# Side-chain swaps in an antibody Fv against a CHY-type domain protein

The target is a CHY-type domain-containing protein from Lactobacillales.

Target sequence (residues named without a prefix): MQEAREIRGLDLDREGRCRHYHLPVDVLALYCATCQAYYACYQCHAALADHDFTLIQKDQKGALLCGVCRTSFDQETYRALGHCPRCQAAFNPACQRHAGLYFASEKEKNHNGGVRFNER

Starting Fv (heavy chain H: and light chain L:, each numbered sequentially): VH: QVQLQQSGPRLVRPSQTLSLTCAISGDSIKSRGTFWSWIRQSPSRGLEWLGRTNYDDKWYNDYAVSVKSRITVNPDTSRNQFTLQLNSVTPEDTALYYCARIRLIPDEGPTEYFDYWGQGTLVTVSS VL: QSALTQPASVSGSPGQSITISCTGTSSDIAGMNSFNWYQQHPDKAPKVLLYEVSKRASGVSSRFSGSKSGNTASLTISGLQAEDQADYHCSSEFLEEPIVFGGGTKLTVL

Structure prediction before any mutation:
């Protein structure tokens, strides 16, 4: 039996929809390495955590979680499919449009710990 | 300070291609979390978002449903600018055209509002 | 087709409060907090007033406030001033396209 992964957020339903994103397709959660936890959206992380969301590095495994089947997967799979690789649940296309809030770019690989935006 | 400077012809004949350029200063077209858009405004349809380009390890485009068969937005990193090409124009494409920027800032969330706009270019499509 | 519906015009007297509505449908809107408001004076580009329903952009007076109920966002201008006479546009993120504008509202200050 695989343990269900917990999703953090405000006003969550069973599939990880939150106060901020509550359409049928709002079932994707994102891992913050600093919190060591999945969050339903960036606003849920901002409300519940005491730090900025830690950007997901390209080589980080299991950083995405399907709220429907609780399968974790990588950002490469997410960007290629736009749906859960296991249960085929569709994800909100706006999440990919907002990728810069969640995923580190090539430039940010040179920063320590949490990723900083270009501050030079 | 970010500035968007537009250029391009102000008169285009029907069936031709409308081409406009937006030159960026004070920012990079490849900046993280930044989207570069074209918007037009006409009395009959108000503001219409047309399309955009953004860089996230590769170039992405999104286009409005109403124009996606005719539109291309191309980045030019060497000149730090982006272009609008709208094919097969008709008089209904007569409008004031703007380029504009969206910047996503983690502290402000997924804020998709236009913070900097070009000066606007009135393009007339007439025979 | 789904669009954001605004009243064509509203009017008010100096010192009054006015509200401009912007209504969409839940099947089209990608996020419940994606509503933005822009002010546009004649011959100028639009300027953002509010984002994420109620957050004021830098330098925007606290006389401008925003709220949402269901799929209707509202812009409220209190203490109406002559310089508030302008066009006001809402926008939101839709599932099929990242940005959709409302039809716009002309505010007249009498």
């Amino acid at each position: 039996m695989q343990e269900a992964r917990e999703i953090r957020g405000l006003d969550l339903d069973r599939e990880g929809r939150c106060r901020h994103y509550h359409l049928p397709v709002d079932v994707l959660a994102l891992y913050c390495a600093t919190c060591q936890a999945y969050y339903a959206c960036y606003q849920c992380h901002a409300a519940l955590a005491d730090h900025d969301f830690t950007l997901i590095q390209k080589d980080q495994k299991g950083a995405l979680l399907c709220g429907v089947c609780r399968t974790s997967f990588d950002q490469e799979t997410y960007r290629a499919l736009g749906h859960c690789p296991r249960c085929q649940a569709a994800f909100n296309p706006a999440c990919q449009r907002h990728a810069g809030l969640y995923f580190a770019s090539e430039k940010e690989k040179n920063h320590n710990g949490g990723v900083r935006f270009n501050e030079r | 300070q970010v500035q968007l400077q537009q250029s391009g012809p102000r008169l285009v004949r029907p069936s031709q291609t409308l081409s406009l350029t937006c030159a960026i200063s004070g920012d990079s077209i490849k900046s993280r979390g930044t989207f570069w858009s074209w918007i037009r405004q006409s009395p009959s349809r108000g503001l219409e978002w047309l399309g955009r380009t953004n860089y996230d390890d590769k170039w992405y485009n999104d286009y409005a449903v109403s124009v996606k068969s005719r539109i291309t937005v191309n980045p030019d990193t060497s000149r730090n600018q982006f272009t609008l090409q709208l094919n097969s124009v008709t008089p209904e494409d007569t409008a004031l055209y703007y380029c504009a920027r969206i910047r996503l800032i983690p502290d402000e969330g997924p804020t998709e509002y236009f913070d900097y706009w070009g000066q606007g270019t009135l393009v007339t499509v007439s025979s | 087709q789904s669009a954001l519906t605004q009243p064509a015009s509203v009017s008010g007297s100096p010192g009054q409060s006015i509200t401009i509505s912007c209504t969409g449908t839940s099947s089209d809107i990608a996020g419940m907090n994606s509503f933005n408001w822009y002010q546009q004076h004649p011959d100028k580009a639009p300027k953002v007033l509010l984002y994420e329903v109620s957050k004021r952009a830098s330098g925007v007076s606290s006389r401008f406030s925003g709220s949402k109920s269901g799929n209707t966002a509202s812009l409220t201008i209190s203490g109406l001033q002559a310089e508030d006479q302008a066009d006001y546009h809402c926008s939101s993120e839709f599932l099929e396209e990242p940005i959709v504008f409302g039809g716009g509202t002309k505010l007249t200050v009498l």

All structures and binding outcomes here are computed predictions, not measurements.

## Step 1: D to L at H:57 and A to G at L:30

Swapping D to L at position H:57 together with A to G at position L:30 is predicted to impair binding. In CDR-H2, H:D57 forms a salt bridge with K58 and a hydrogen bond to the E106 backbone, while in CDR-L1 the L:A30 backbone bonds to N92. The variant cannot be placed reliably on the target. Leucine cannot replace the carboxylate's polar contacts, and glycine may loosen its loop, but neither swap can be blamed alone. The starting Fv remains the working design.

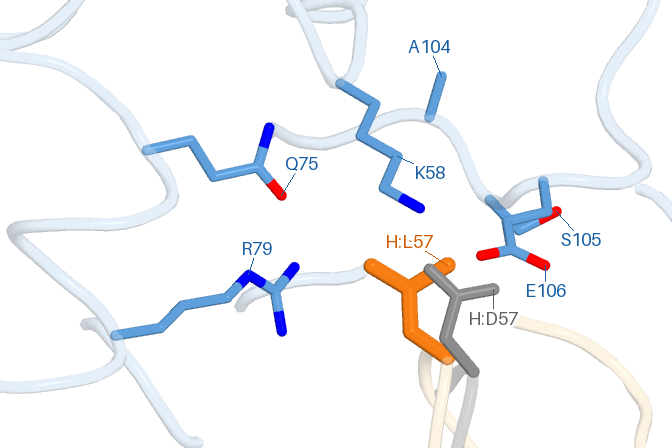
D to L at H:57 near K58 and E106, with the old side chain gray, the new one orange and target residues blue. These views use one predicted model apiece and draw its polar contacts as dashes; the description keeps to bonds found in a majority of the models.

## Step 2: R to Q at H:32

R to Q at position H:32, in CDR-H1, is predicted to be neutral. Arginine lies against L55, pairs with E108 and hydrogen-bonds to the G100 backbone. Glutamine instead rests on F117, and the H:P110 backbone gains a bond to H98. The salt bridge thus appears dispensable, though the working design keeps arginine.

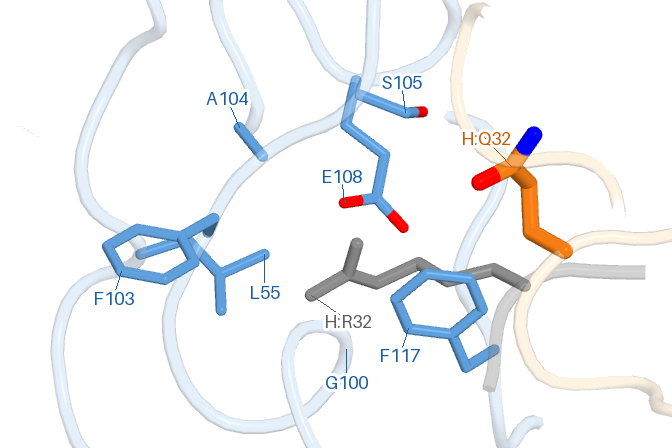
R to Q at H:32, with L55, G100, E108 and F117.

## Step 3: P to R at H:106

In CDR-H3, P to R at position H:106 is predicted to improve binding. Proline contacts only F117. Arginine lies against Y42, L55, L101 and F117 and hydrogen-bonds to the G100 backbone, while its own backbone bonds to Y42 and N118. Neighbouring loop residues also reach E119 and R120. A long side chain with a polar tip, on a backbone freed from proline's ring, probably fits this mixed surface better. The swap is carried forward.

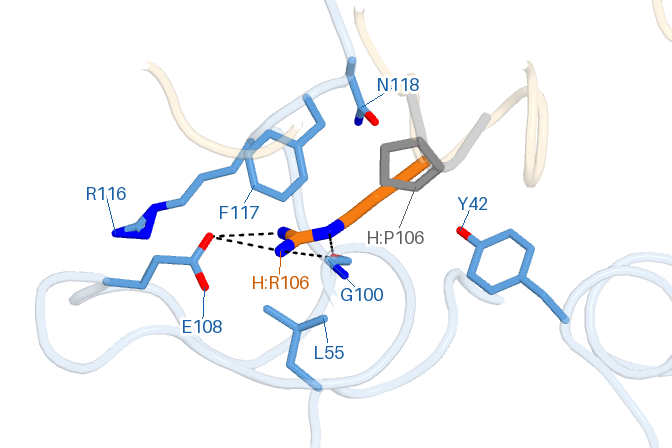
P to R at H:106, with Y42, L55, G100, F117 and N118.

## Step 4: P to A at H:110

P to A at position H:110, in the same loop, is predicted to be harmless. Proline meets Q43, H98 and L101, whereas the smaller alanine reaches only L101, and H:R106 gains a bond to the F53 backbone. A small nonpolar contact may be enough here. Proline stays.

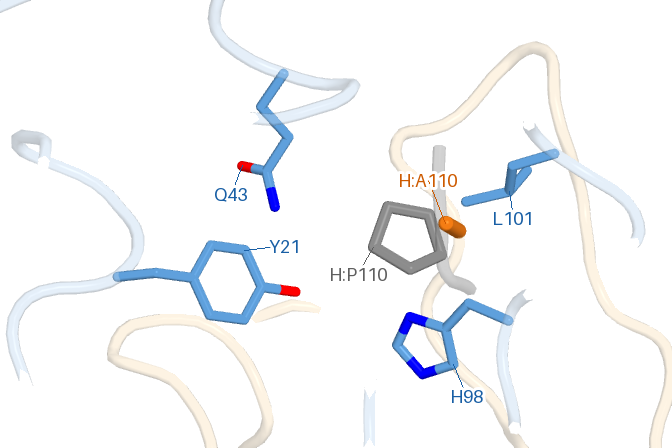
P to A at H:110, with Q43, H98 and L101.

## Step 5: L to N at L:95

L to N at position L:95 is expected to hurt binding severely. This CDR-L3 leucine nestles against L23 and P93, and its backbone hydrogen-bonds to R97. With asparagine, no dependable bound arrangement emerges. A polar amide is probably a poor match for this nonpolar patch despite its similar size, and the swap is dropped.

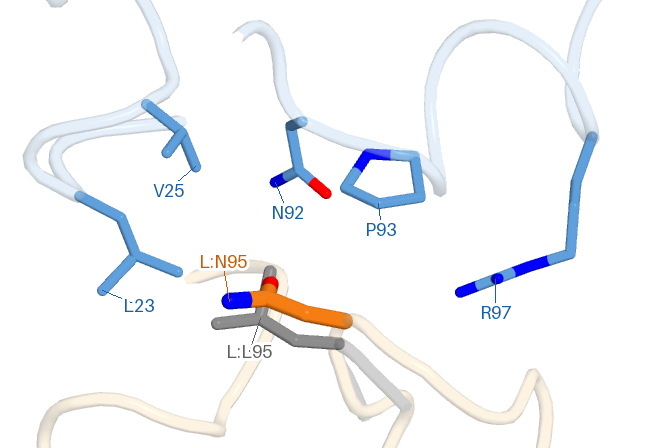
L to N at L:95, with L23, P93 and R97.

## Step 6: G to L at H:33

G to L at position H:33, in CDR-H1, is predicted to boost binding greatly. Glycine only grazes F117, while leucine settles onto G100 and L101. CDR-H3 also engages H98 more closely through H:L104, H:P110 and H:E112, giving up its contacts with E119 and R120. Covering the nonpolar surface around L101 plausibly outweighs those losses. Leucine joins the working design.

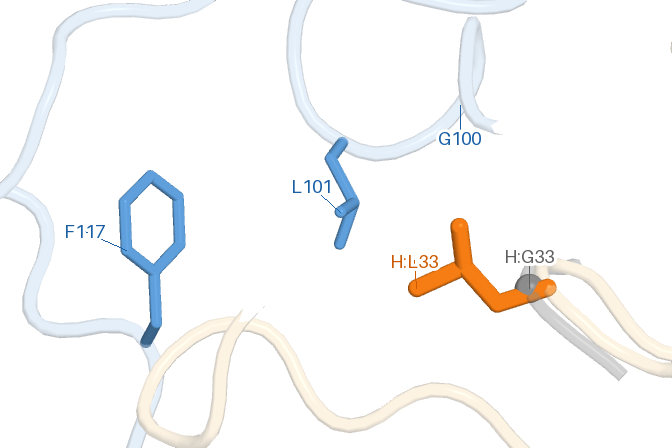
G to L at H:33, with G100, L101 and F117.

## Step 7: Y to Q at H:60

Binding is predicted to be essentially unchanged by Y to Q at position H:60. The CDR-H2 tyrosine just brushes R79, and glutamine makes no lasting target contact. The ring seems to contribute little in this design, and the swap is not adopted.

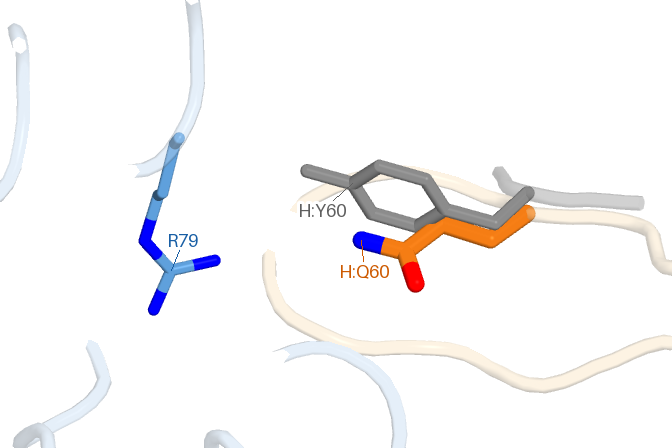
Y to Q at H:60, with R79.

## Step 8: D to L at H:107

D to L at position H:107 is predicted to be strongly deleterious. The CDR-H3 aspartate makes only glancing contact with Y42, yet the leucine variant has no reliable placement on the target. The contacts do not explain this, although a bulky hydrophobic residue might disturb the loop's shape. The swap is discarded.

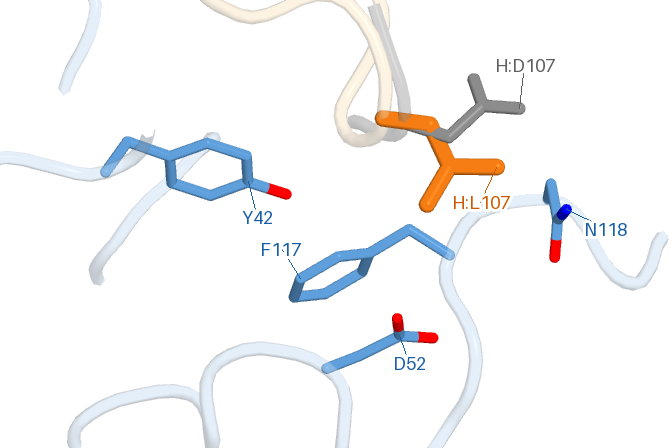
D to L at H:107, with the variant laid onto the earlier design's pose near Y42 and D52.

## Step 9: R to K at H:32

R to K at position H:32 is expected neither to help nor to hurt. Lysine keeps the E108 salt bridge and leans on E108 and F117, but lacks arginine's bonds to the G100 and F103 backbones. Together with the glutamine variant, this suggests that several long polar side chains will serve. Arginine is retained.

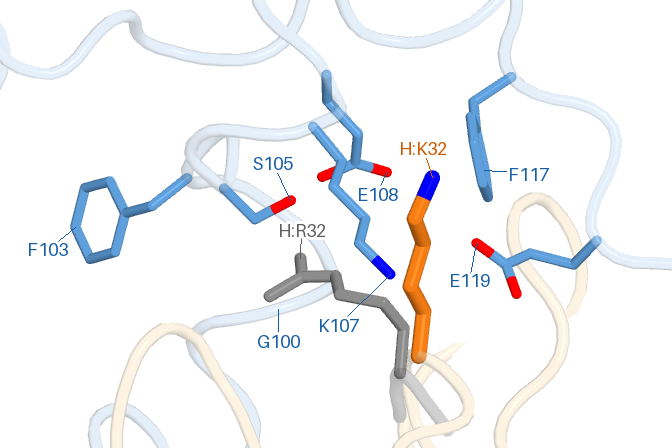
R to K at H:32, with G100, F103, E108 and F117.

## Step 10: E to F at L:93

In CDR-L3, E to F at position L:93 is predicted to diminish binding sharply. Both residues contact A94, but only glutamate forms a salt bridge with R97. The backbone bonds from L:F94 and L:L95 to R97 also disappear, as does that from L:A30 to N92. The carboxylate probably positions R97 for this wider network, which a bulky, uncharged ring cannot do. The working design keeps glutamate.

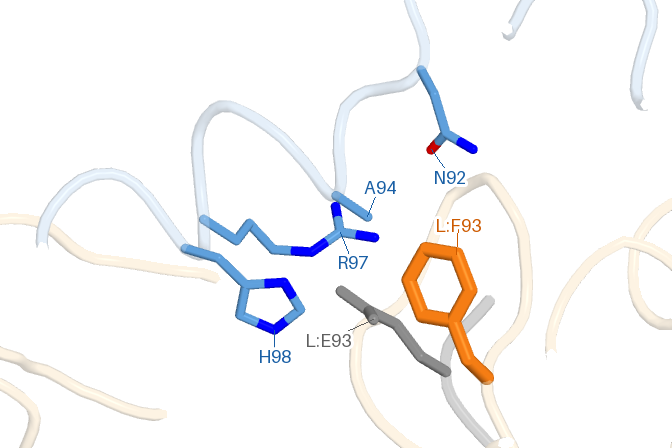
E to F at L:93, with N92, A94, R97 and H98.

## Step 11: N to H at L:33

N to H at position L:33, in CDR-L1, is predicted to be neutral. A faint contact with Q43 gives way to an equally faint one with H20, so neither side chain appears to matter much. Asparagine remains.

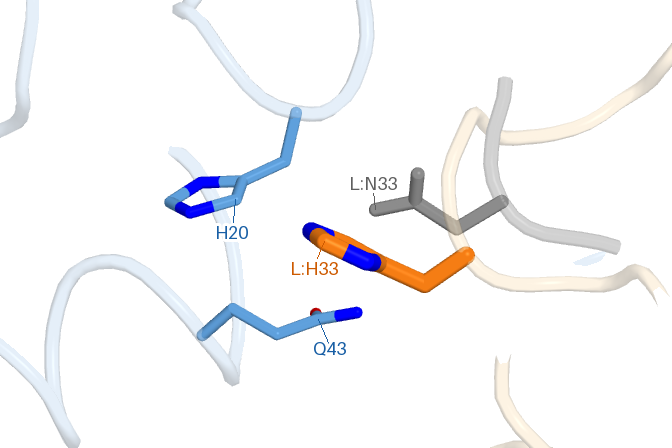
N to H at L:33, with H20 and Q43.

## Step 12: M to L at L:32

The adjacent swap, M to L at position L:32, is predicted to be harmless. Methionine skims R19, H20 and H22, whereas leucine sits against H20 and shares a backbone hydrogen bond with it. The closer fit brings no predicted gain, perhaps because H:L104 loses its contact with H98. The swap is set aside.

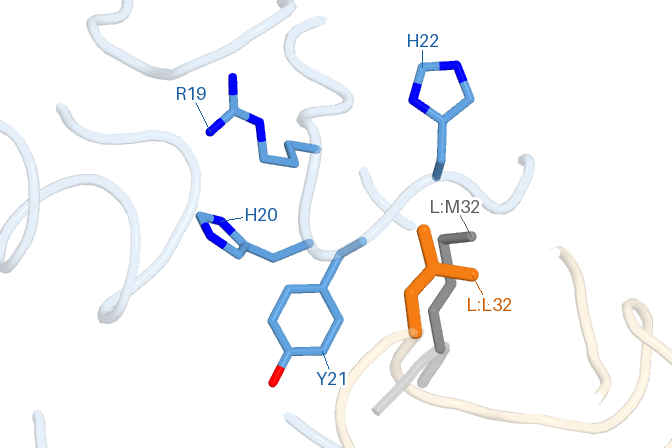
M to L at L:32, with R19, H20 and H22.

## Step 13: A to N at L:30 and F to Y at L:94

Together, A to N at position L:30 and F to Y at position L:94 are predicted to leave binding about the same. L:N30 hydrogen-bonds to N92, as the alanine backbone does, and L:Y94 preserves the backbone bond to R97. Keeping the same partners may explain the tolerance. Neither swap is carried forward.

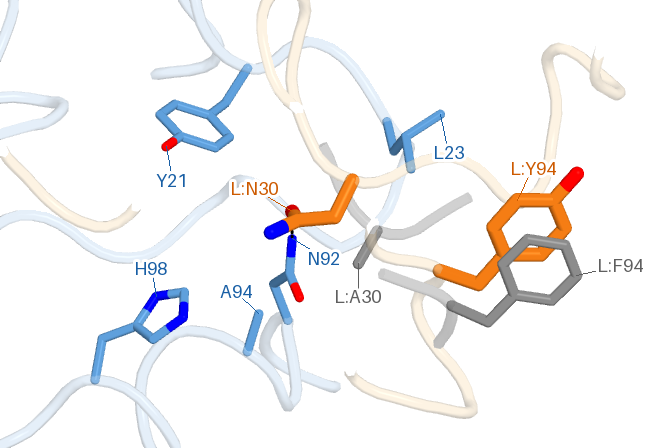
A to N at L:30 and F to Y at L:94, with Y21, L23 and N92.

## Step 14: F to D at H:35

F to D at position H:35 is predicted to be very harmful. The CDR-H1 phenylalanine scarcely reaches R97, and aspartate finds no stable partner. Elsewhere, H:L33 loses L101, while H:L104 and H:P110 lose contacts with H98. The ring may therefore brace the heavy-chain loops in a way that a small charged residue cannot. Phenylalanine stays.

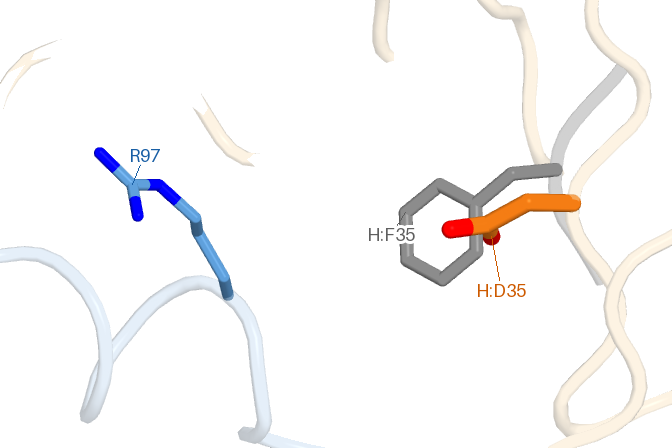
F to D at H:35, with R97.

## Step 15: E to S at L:97

E to S at position L:97, in CDR-L3, is predicted to be neutral. Either residue makes only marginal contact with the target's R97, so this acid, unlike L:E93, seems unnecessary for holding the arginine. The working design is unchanged.

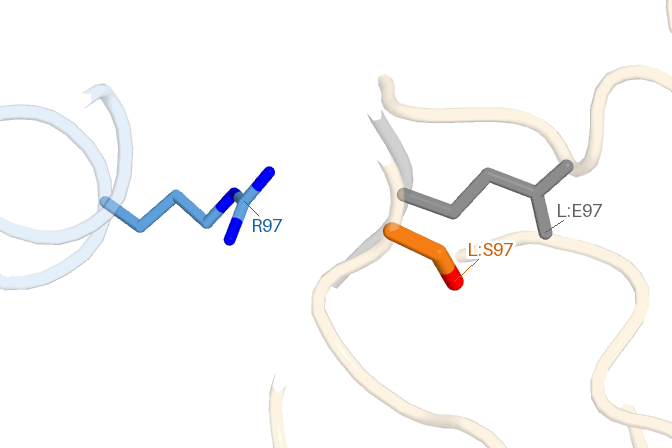
E to S at L:97, with the target's R97.

## Step 16: D to S at H:107 and G to A at L:31

Combining D to S at position H:107 with G to A at position L:31 is predicted to be beneficial. Serine gives up aspartate's slight contact with Y42, while the CDR-L1 alanine rests on Y21, which glycine hardly reaches. The Fv shifts, bringing H:R106 and H:P110 against Y42, letting L:E93 bond to H98 and separating H:R52 from the like-charged R97. H:R106 loses its L55 contact and its backbone bond to Y42.

The added methyl group may suit the Y21 ring, and a small polar serine may suit CDR-H3 where leucine does not, but their contributions cannot be separated. Both swaps are kept.

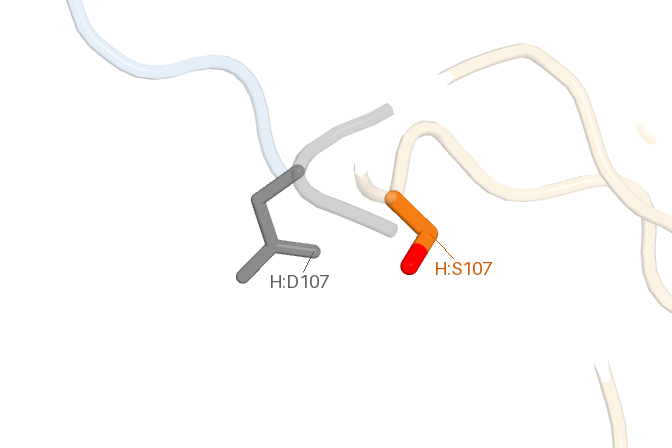
D to S at H:107, with the old binder laid onto the new pose and no target residue close enough to be drawn.

## The resulting design: swaps at H:33, H:106, H:107 and L:31

The best design overall carries H:L33, H:R106, H:S107 and L:A31, which together are predicted to improve binding greatly over the starting Fv. In its confidently modelled interface, H:R106 also forms a salt bridge with D52.

Final sequence: VH: QVQLQQSGPRLVRPSQTLSLTCAISGDSIKSRLTFWSWIRQSPSRGLEWLGRTNYDDKWYNDYAVSVKSRITVNPDTSRNQFTLQLNSVTPEDTALYYCARIRLIRSEGPTEYFDYWGQGTLVTVSS VL: QSALTQPASVSGSPGQSITISCTGTSSDIAAMNSFNWYQQHPDKAPKVLLYEVSKRASGVSSRFSGSKSGNTASLTISGLQAEDQADYHCSSEFLEEPIVFGGGTKLTVL

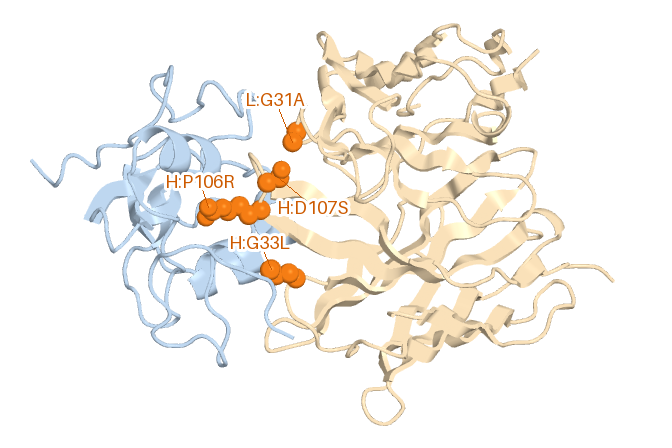
The whole final complex, with the target pale blue, the binder pale orange and side chains that differ from the start as orange spheres.

## What the target wants from a binder

On the light-chain side, the predictions favor an acid at L:93 to pair with R97 and a hydrophobic side chain at L:95 beside P93, supported by backbone bonds from CDR-L3. On the heavy-chain side, they favor nonpolar cover for G100 and L101 from leucine at H:33, a long basic side chain at H:106 near Y42 and D52, and phenylalanine at H:35, apparently as a brace. Serine at H:107 and alanine at L:31 are favored as a pair, and the case for keeping H:D57 opposite K58 likewise rests on a double swap.

Positions H:32, H:60, H:110, L:32, L:33, L:94 and L:97 tolerate the alternatives tried. The predictions argue against an aromatic ring at L:93, a polar amide at L:95, an acid at H:35 and a bulky hydrophobic residue at H:107. The last two suggest that a residue with little target contact is not necessarily free to change.